Shaping a Nanobody Against a WGR Domain Protein

A tryptophan, set beside a leucine in a loop, marks one end of the binding site on this WGR domain-containing protein from a Candidatus Competibacteraceae bacterium. None of these binders has been made or tested; all structures and outcomes are computed.

Target: MQSTPHTQPTTMIYAVDTWQHLRWHKDTRYYDAQLHQDLWGQWVLTCAWGRRNSKLGQVRHTPCETYQQGLDLLQATIKRRKQRGYVLVES

Starting nanobody: QVQLVESGGGLVQAGGSLRLSCAASERTISDMPVGWFRQAPGKEREFVAAISPSEGRTDYADSVKGRFTISRDNNKNTISLQMNSLKPEDTAVYYCAAEEVTLFLSSLRVEFHWGQGTQVTVSS

Predicted starting complex, target first:
Amino acid sequence: MQSTPHTQPTTMIYAVDTWQHLRWHKDTRYYDAQLHQDLWGQWVLTCAWGRRNSKLGQVRHTPCETYQQGLDLLQATIKRRKQRGYVLVES
Amino acid sequence: QVQLVESGGGLVQAGGSLRLSCAASERTISDMPVGWFRQAPGKEREFVAAISPSEGRTDYADSVKGRFTISRDNNKNTISLQMNSLKPEDTAVYYCAAEEVTLFLSSLRVEFHWGQGTQVTVSS
């Protein structure tokens, strides 16, 4: 079985001006979605949700192979939040 | 909030070595990905190396692989960059960074924390 070494690094430049941050409310609940890069430059969609002003909440990280894949996931999230009655409060 | 301070920079001849250190305070960084970046005059800041908190995964820019080694010491709340076989193109201000993801009272923050940098100059 042949495998490519996974430790091959890349040189990354952070395009912070293209990162996205959207936040929604519905009644006492919130949903937060951020498309950003990690230290390795990998695109990640990080989502959090729960009740507002609670110390309880959930966080999910979804690695993305490309910025465009991240945008597609974010667009799907926007559509789903709207369908579920969330109101965008920050973008 | 975490504070990062780099040290160990200086003037060195090509082929020489330097060891950079980054001391963290105000908060432990043992649970954070941390890394080193550099910026030469007139250029954008670029990735040099990073190390994960749990699995010890390290990654390096192609230009430094085999010459530089990143490490962390959780007891001292520090990270280090051992730089060997230095070349003039390694001349830059070197920054350490930590990635913090926090969820506090429904506020999700994704932040990079940066030090102020330490100058490395490699003469031929």

Numbering is sequential along each chain. Swaps are always in the binder, and the residues they touch belong to the target. The binder's CDR1 and CDR2 loops surround target L39 and W40, its framework meets target M12 and Y14, and CDR3 lies across the target's strands.

The first variant is G35A/E99R. G35 in CDR1 grazes L39, while E99 in CDR3 lies against D38 and L39 and hydrogen-bonds to the L39 backbone. The prediction makes this pair a heavy loser for binding. No reliable complex emerges, perhaps because larger side chains crowd the loop.

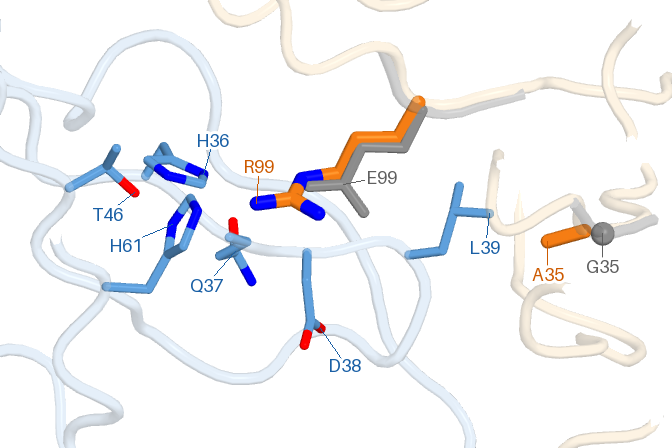
G35A/E99R overlaid on the earlier pose near target D38 and L39, with old side chains gray, new ones orange and target residues blue. The close-ups each come from a single predicted structure, whose polar contacts are dashed; the discussion ignores those that don't recur across predictions.

In P33T/S107A, the proline rests on L39 and W40, and the CDR3 serine brushes R23. The binder with these swaps is predicted to fall far below the running best. It cannot be placed with confidence, leaving the cause unclear.

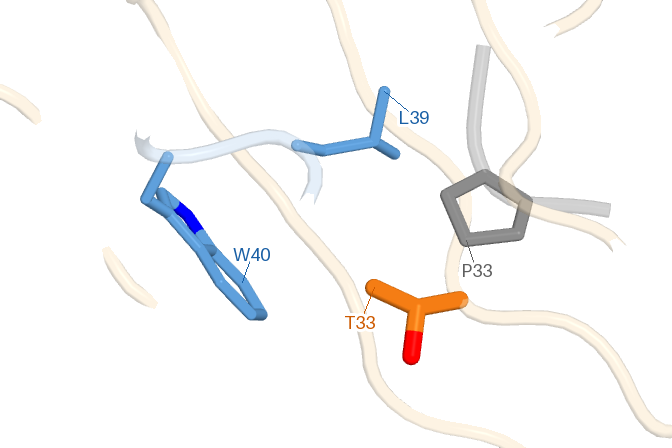
P33T beside target L39 and W40.

P33D/V101I/S106G/F112L changes that proline and three CDR3 residues. V101 touches H61, S106 hydrogen-bonds to R23 and N53, and F112 covers Y14, W19, D38 and L39. The set is favorable for predicted binding and becomes the running best. D33 and I101 keep their partners, G106 loses the hydrogen bonds, and L112 retains Y14 and W19, while binder W114 gains Y14. Smaller residues may let CDR3 settle, though no single swap can take credit.

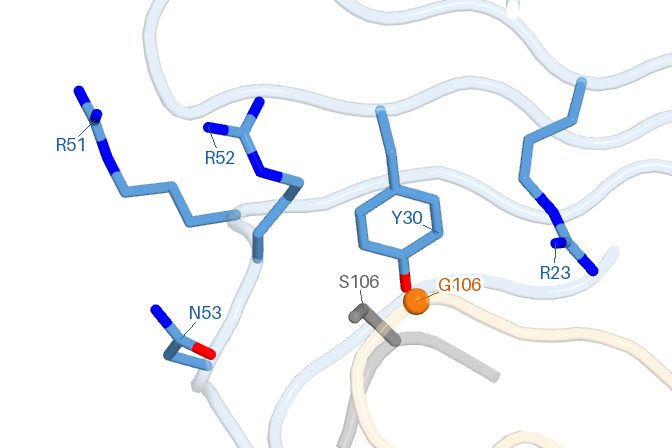
S106G near target R23, Y30 and N53.

R57Y/D59N alters two CDR2 residues lying against W40, with D59 also hydrogen-bonding to it. Under these swaps, modelled affinity moves downward. Y57 has no lasting contact, and N59 touches W40 without the bond, suggesting a looser hold on the indole ring.

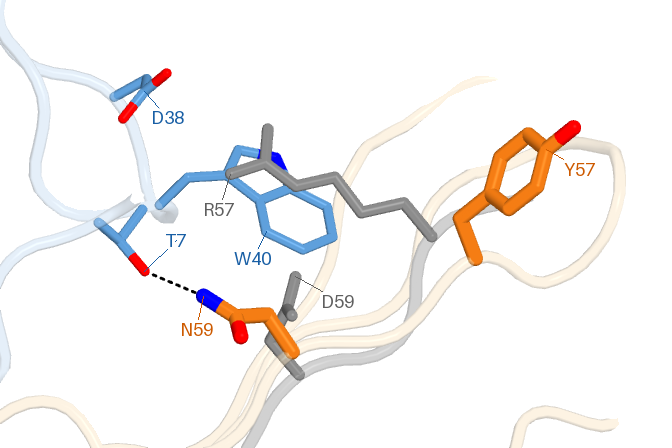
R57Y/D59N around target W40.

L105V/S107T falls in CDR3, where L105 meets N53 and S54, and S107 skims R23 and D32. Predicted affinity improves over the running best, and both swaps are kept. V105 touches N53 and T107 barely reaches R23, so the contacts do not explain the gain.

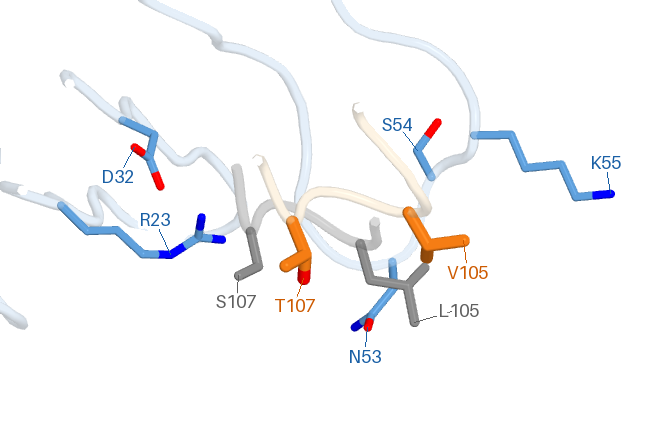
L105V/S107T near target R23, N53 and S54.

Next comes D33T/E99Y/G106E/R109T. D33 sits on L39 and W40, E99 now hydrogen-bonds to H36, the G106 backbone bonds to R23, and R109 grazes Q34. If we introduce these swaps, we expect much looser binding. Yet E106 gains a salt bridge with R23, and T33 and Y99 keep their partners. Losses elsewhere, binder R57 from W40 and binder L103 from Y30, may reflect a poorer overall fit.

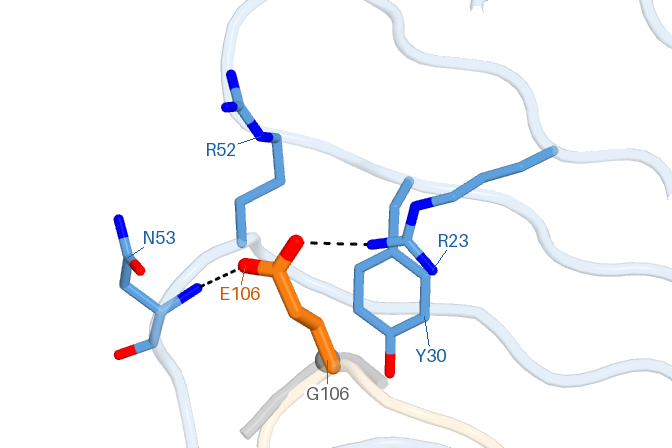
G106E with target R23, Y30, R52 and N53.

E99L alone replaces the glutamate that bonds to H36 and lies against D38 and L39. The prediction makes it a winner for binding, and it is carried forward. Leucine gives up the bond but keeps the packing, and binder V110 regains W19. It probably helps to remove a negative charge beside target D38 while offering L39 a nonpolar neighbor of moderate size.

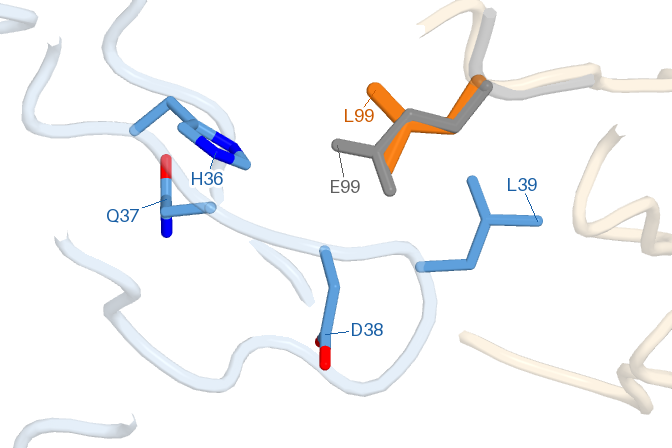
E99L beside target H36, D38 and L39.

V34T/L99E/T102S/V105R includes the reversal of that swap. V34 grazes L39, T102 has no regular partner, and V105 meets N53 and S54. This binder is predicted to underperform the running best. E99 recovers its H36 bond, while R105 only skims the loop. The returning charge is a likely cost, though the other swaps may contribute.

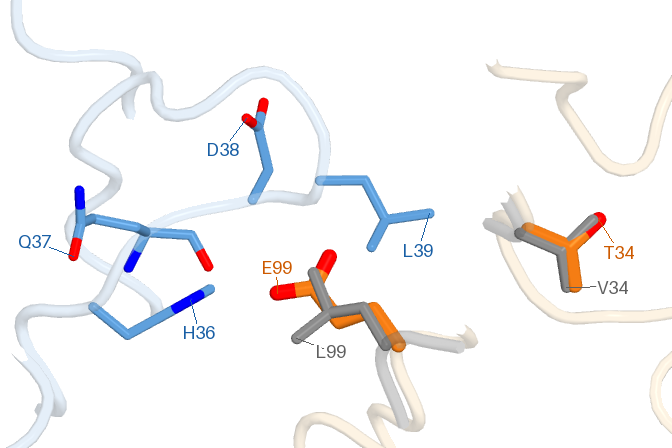
L99E and V34T near target H36, D38 and L39.

D33L/L108V pairs the CDR1 contact on L39 and W40 with CDR3's L108, which nestles among D32, Q34, T46 and A48 and bonds to Q34 through its backbone. The pair is strongly unfavorable for predicted binding. No dependable pose results. Valine may be too short for this patch, but its effect is not isolated.

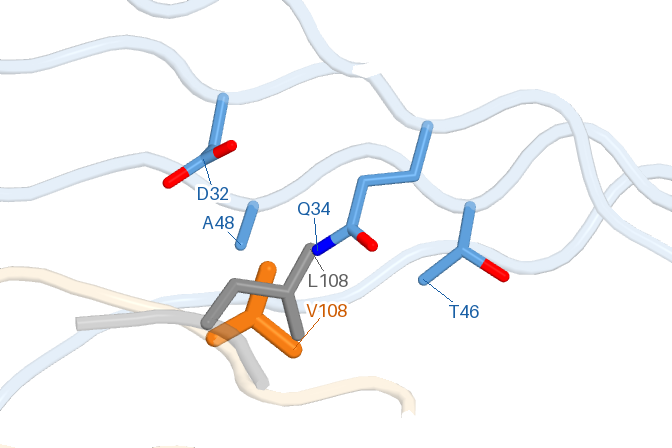
L108V among target D32, Q34, T46 and A48.

A97V enlarges a residue at the base of CDR3 that barely reaches L39. Under this swap, computed affinity hardly moves, and alanine stays. V97 now presses on L39 while binder F37 loses it, so one contact seems to replace another.

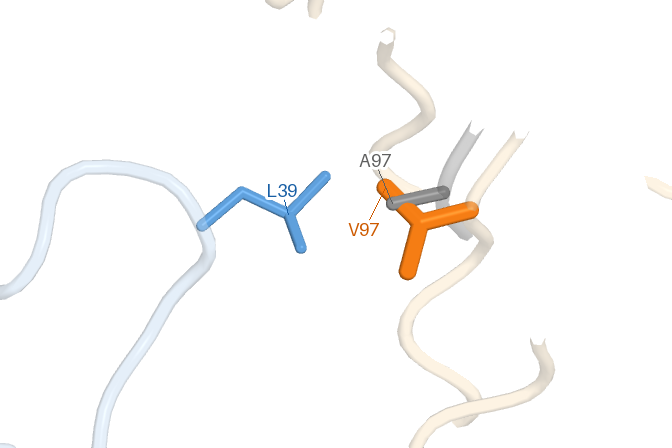
A97V beside target L39.

In A50S/G106I, the CDR2 alanine lies against L39 and W40, and the glycine backbone bonds to R23. Predicted affinity is greatly diminished versus the running best. S50 hydrogen-bonds to W40 but leaves L39, and I106 reaches Y30 and R52 as binder V105 loses N53. Polarity at 50 or bulk at 106 may cost more than the new contacts return.

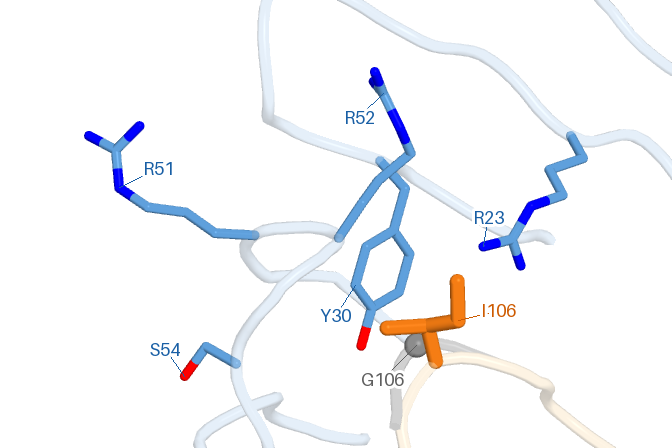
G106I near target R23, Y30 and R52.

D33M/I51L changes the aspartate on L39 and W40 and a CDR2 isoleucine that brushes W40. With these swaps, we expect looser binding. M33 keeps both partners and L51 loses only a marginal touch, so the contacts offer little explanation.

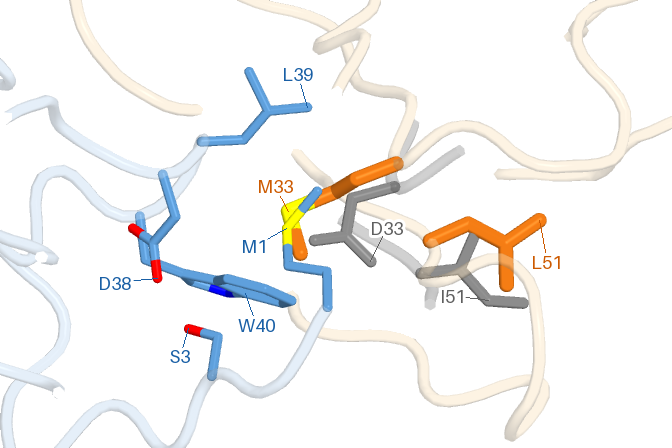
D33M/I51L near target L39 and W40.

G106E/L108D puts acids in place of the glycine bonded to R23 and the leucine on the strands. The pair is a predicted loser for binding. The pose shifts: E106 only grazes R23, and D108 forms a salt bridge with R23 but leaves Q34, T46 and A48. Lost nonpolar packing and repulsion from nearby target D32 are plausible causes.

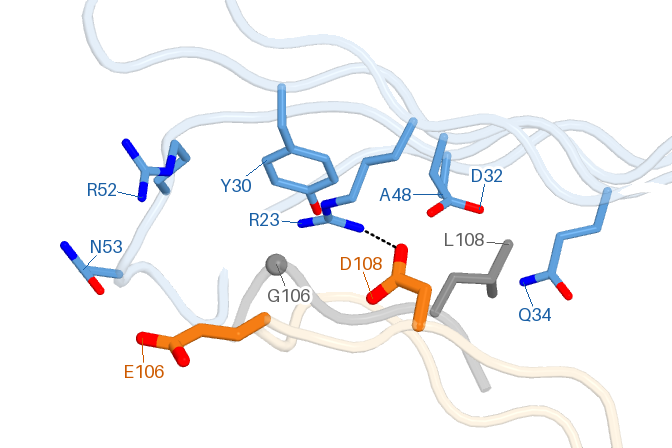
G106E/L108D near target R23, D32 and Q34.

A50L/L112W enlarges the alanine on L39 and W40 and the leucine on Y14. The resulting binder is predicted to trail the running best. L50 adds M12 and W112 adds L39, but framework F37 loses both, and framework F47 loses W40. The larger side chains appear to displace existing contacts.

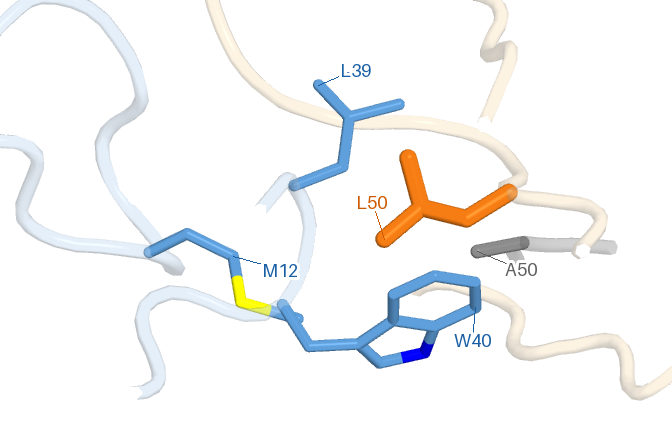
A50L with target M12, L39 and W40.

In D59S/V110I, the aspartate bonds to W40, and the CDR3 valine touches W19, Q34 and H36. The pair is about neutral for predicted binding and is not kept. Serine preserves the hydrogen bond, and isoleucine trades W19 for T46, so both probably do much the same work as before.

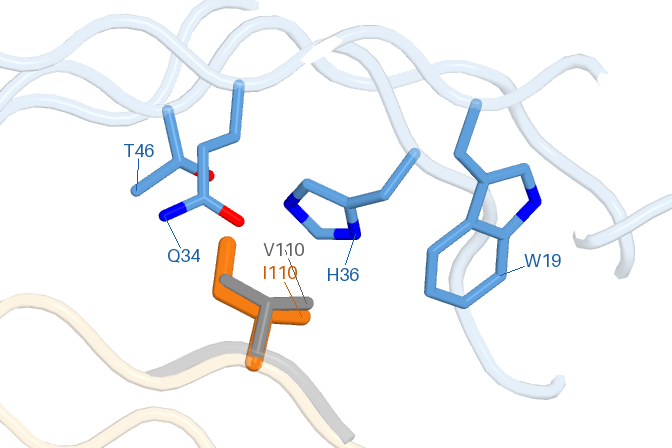
V110I among target W19, Q34, H36 and T46.

V34Y/S52A/L103Y/L108F spans all three CDRs. V34 and S52 graze L39 and W40 respectively, L103 covers Y30, A48, G57 and V59, and L108 occupies the adjoining patch. Under these swaps, modelled affinity drops sharply. F108 keeps the leucine's contacts, but Y103 moves to L56 and binder I101 loses H61. Tyrosine may fit poorly at 103, although four swaps blur the cause.

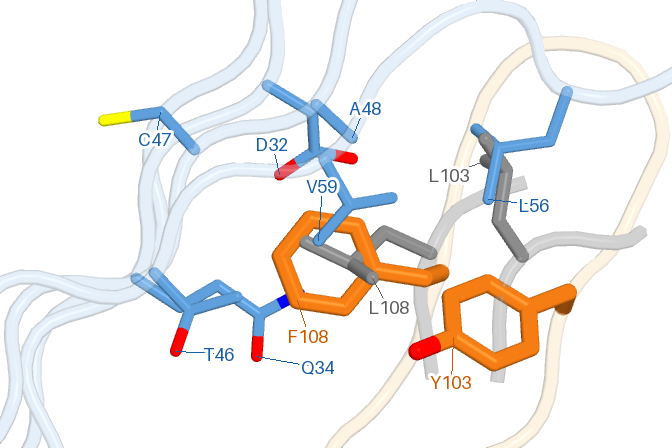
L103Y and L108F near target Q34, A48, L56 and V59.

D33G removes the side chain resting on L39 and W40. Predicted affinity is diminished versus the running best. Glycine barely reaches L39 and misses W40, suggesting that this position needs a side chain to pack against the loop.

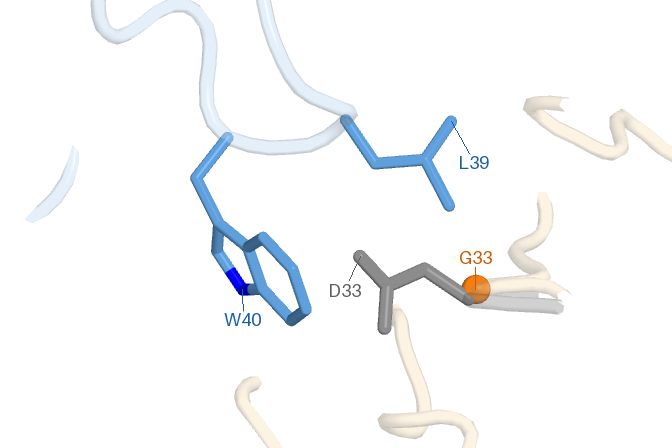
D33G beside target L39 and W40.

A50R/S52D/D59L/V110Y replaces three CDR2 residues around W40, along with the valine on W19, Q34 and H36. If we introduce them, we expect far looser binding. No credible complex is found. Crowding at 50 or 110, or losing the hydrogen-bond acceptor at 59, could be responsible.

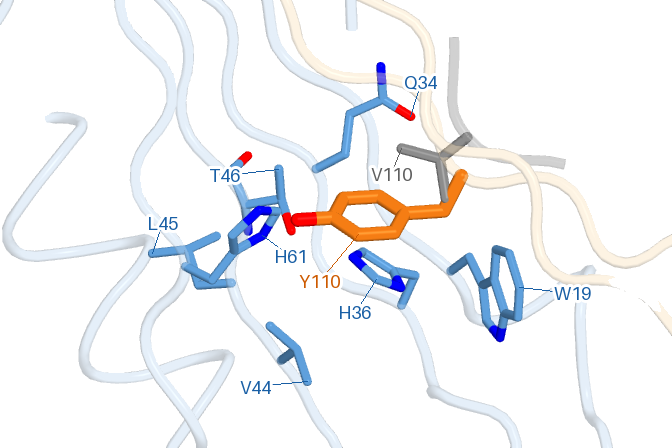
V110Y overlaid on the earlier pose near target W19, Q34 and H36.

D59I/V105N changes the aspartate bonded to W40 and the valine on N53 and S54. The prediction makes it a loser for binding. I59 touches W40 but cannot accept its hydrogen bond, and N105 only skims its loop. Either loss could account for the decline.

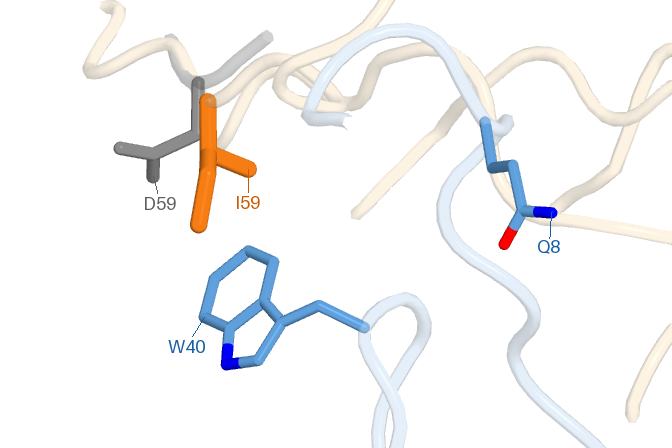
D59I near target Q8 and W40.

The best design carries P33D/E99L/V101I/L105V/S106G/S107T/F112L. Its interface is modelled with confidence, and it is predicted to bind far better than the start.

Final sequence: QVQLVESGGGLVQAGGSLRLSCAASERTISDMDVGWFRQAPGKEREFVAAISPSEGRTDYADSVKGRFTISRDNNKNTISLQMNSLKPEDTAVYYCAALEITLFVGTLRVELHWGQGTQVTVSS

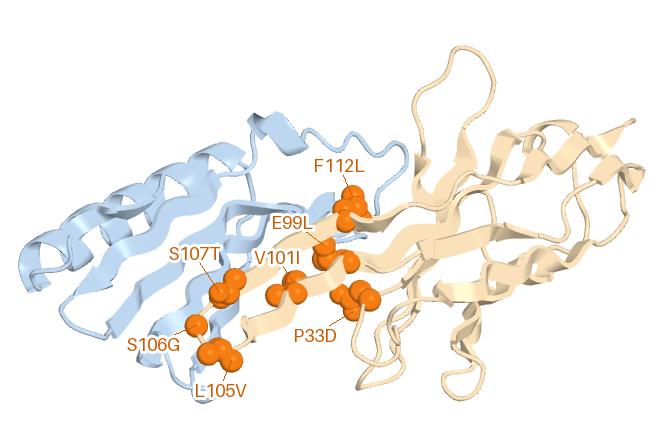
The final complex, with the target pale blue, the binder pale orange and side chains that differ from the start as orange spheres.

The predictions favor a binder that encloses target L39 and W40 without crowding them: aspartate at 33, a small alanine at 50, and aspartate or serine at 59 to accept the indole hydrogen bond. Leucine at 99, beside target D38, is the one gain shown by a single swap. Across the target's strands, they favor aliphatic side chains at binder 101, 103, 108 and 110, with compact V105 and G106 in between, while binder F37, L112 and W114 cover target Y14.

The predictions argue against glycine at 33 and an acid at 99. Less certainly, because the swaps come in groups, they disfavor bulk at 50, 103 and 106, polar residues at 105, and a shortened or charged residue at 108. On this target, a new salt bridge or hydrogen bond is no assurance of better predicted binding when existing packing is lost.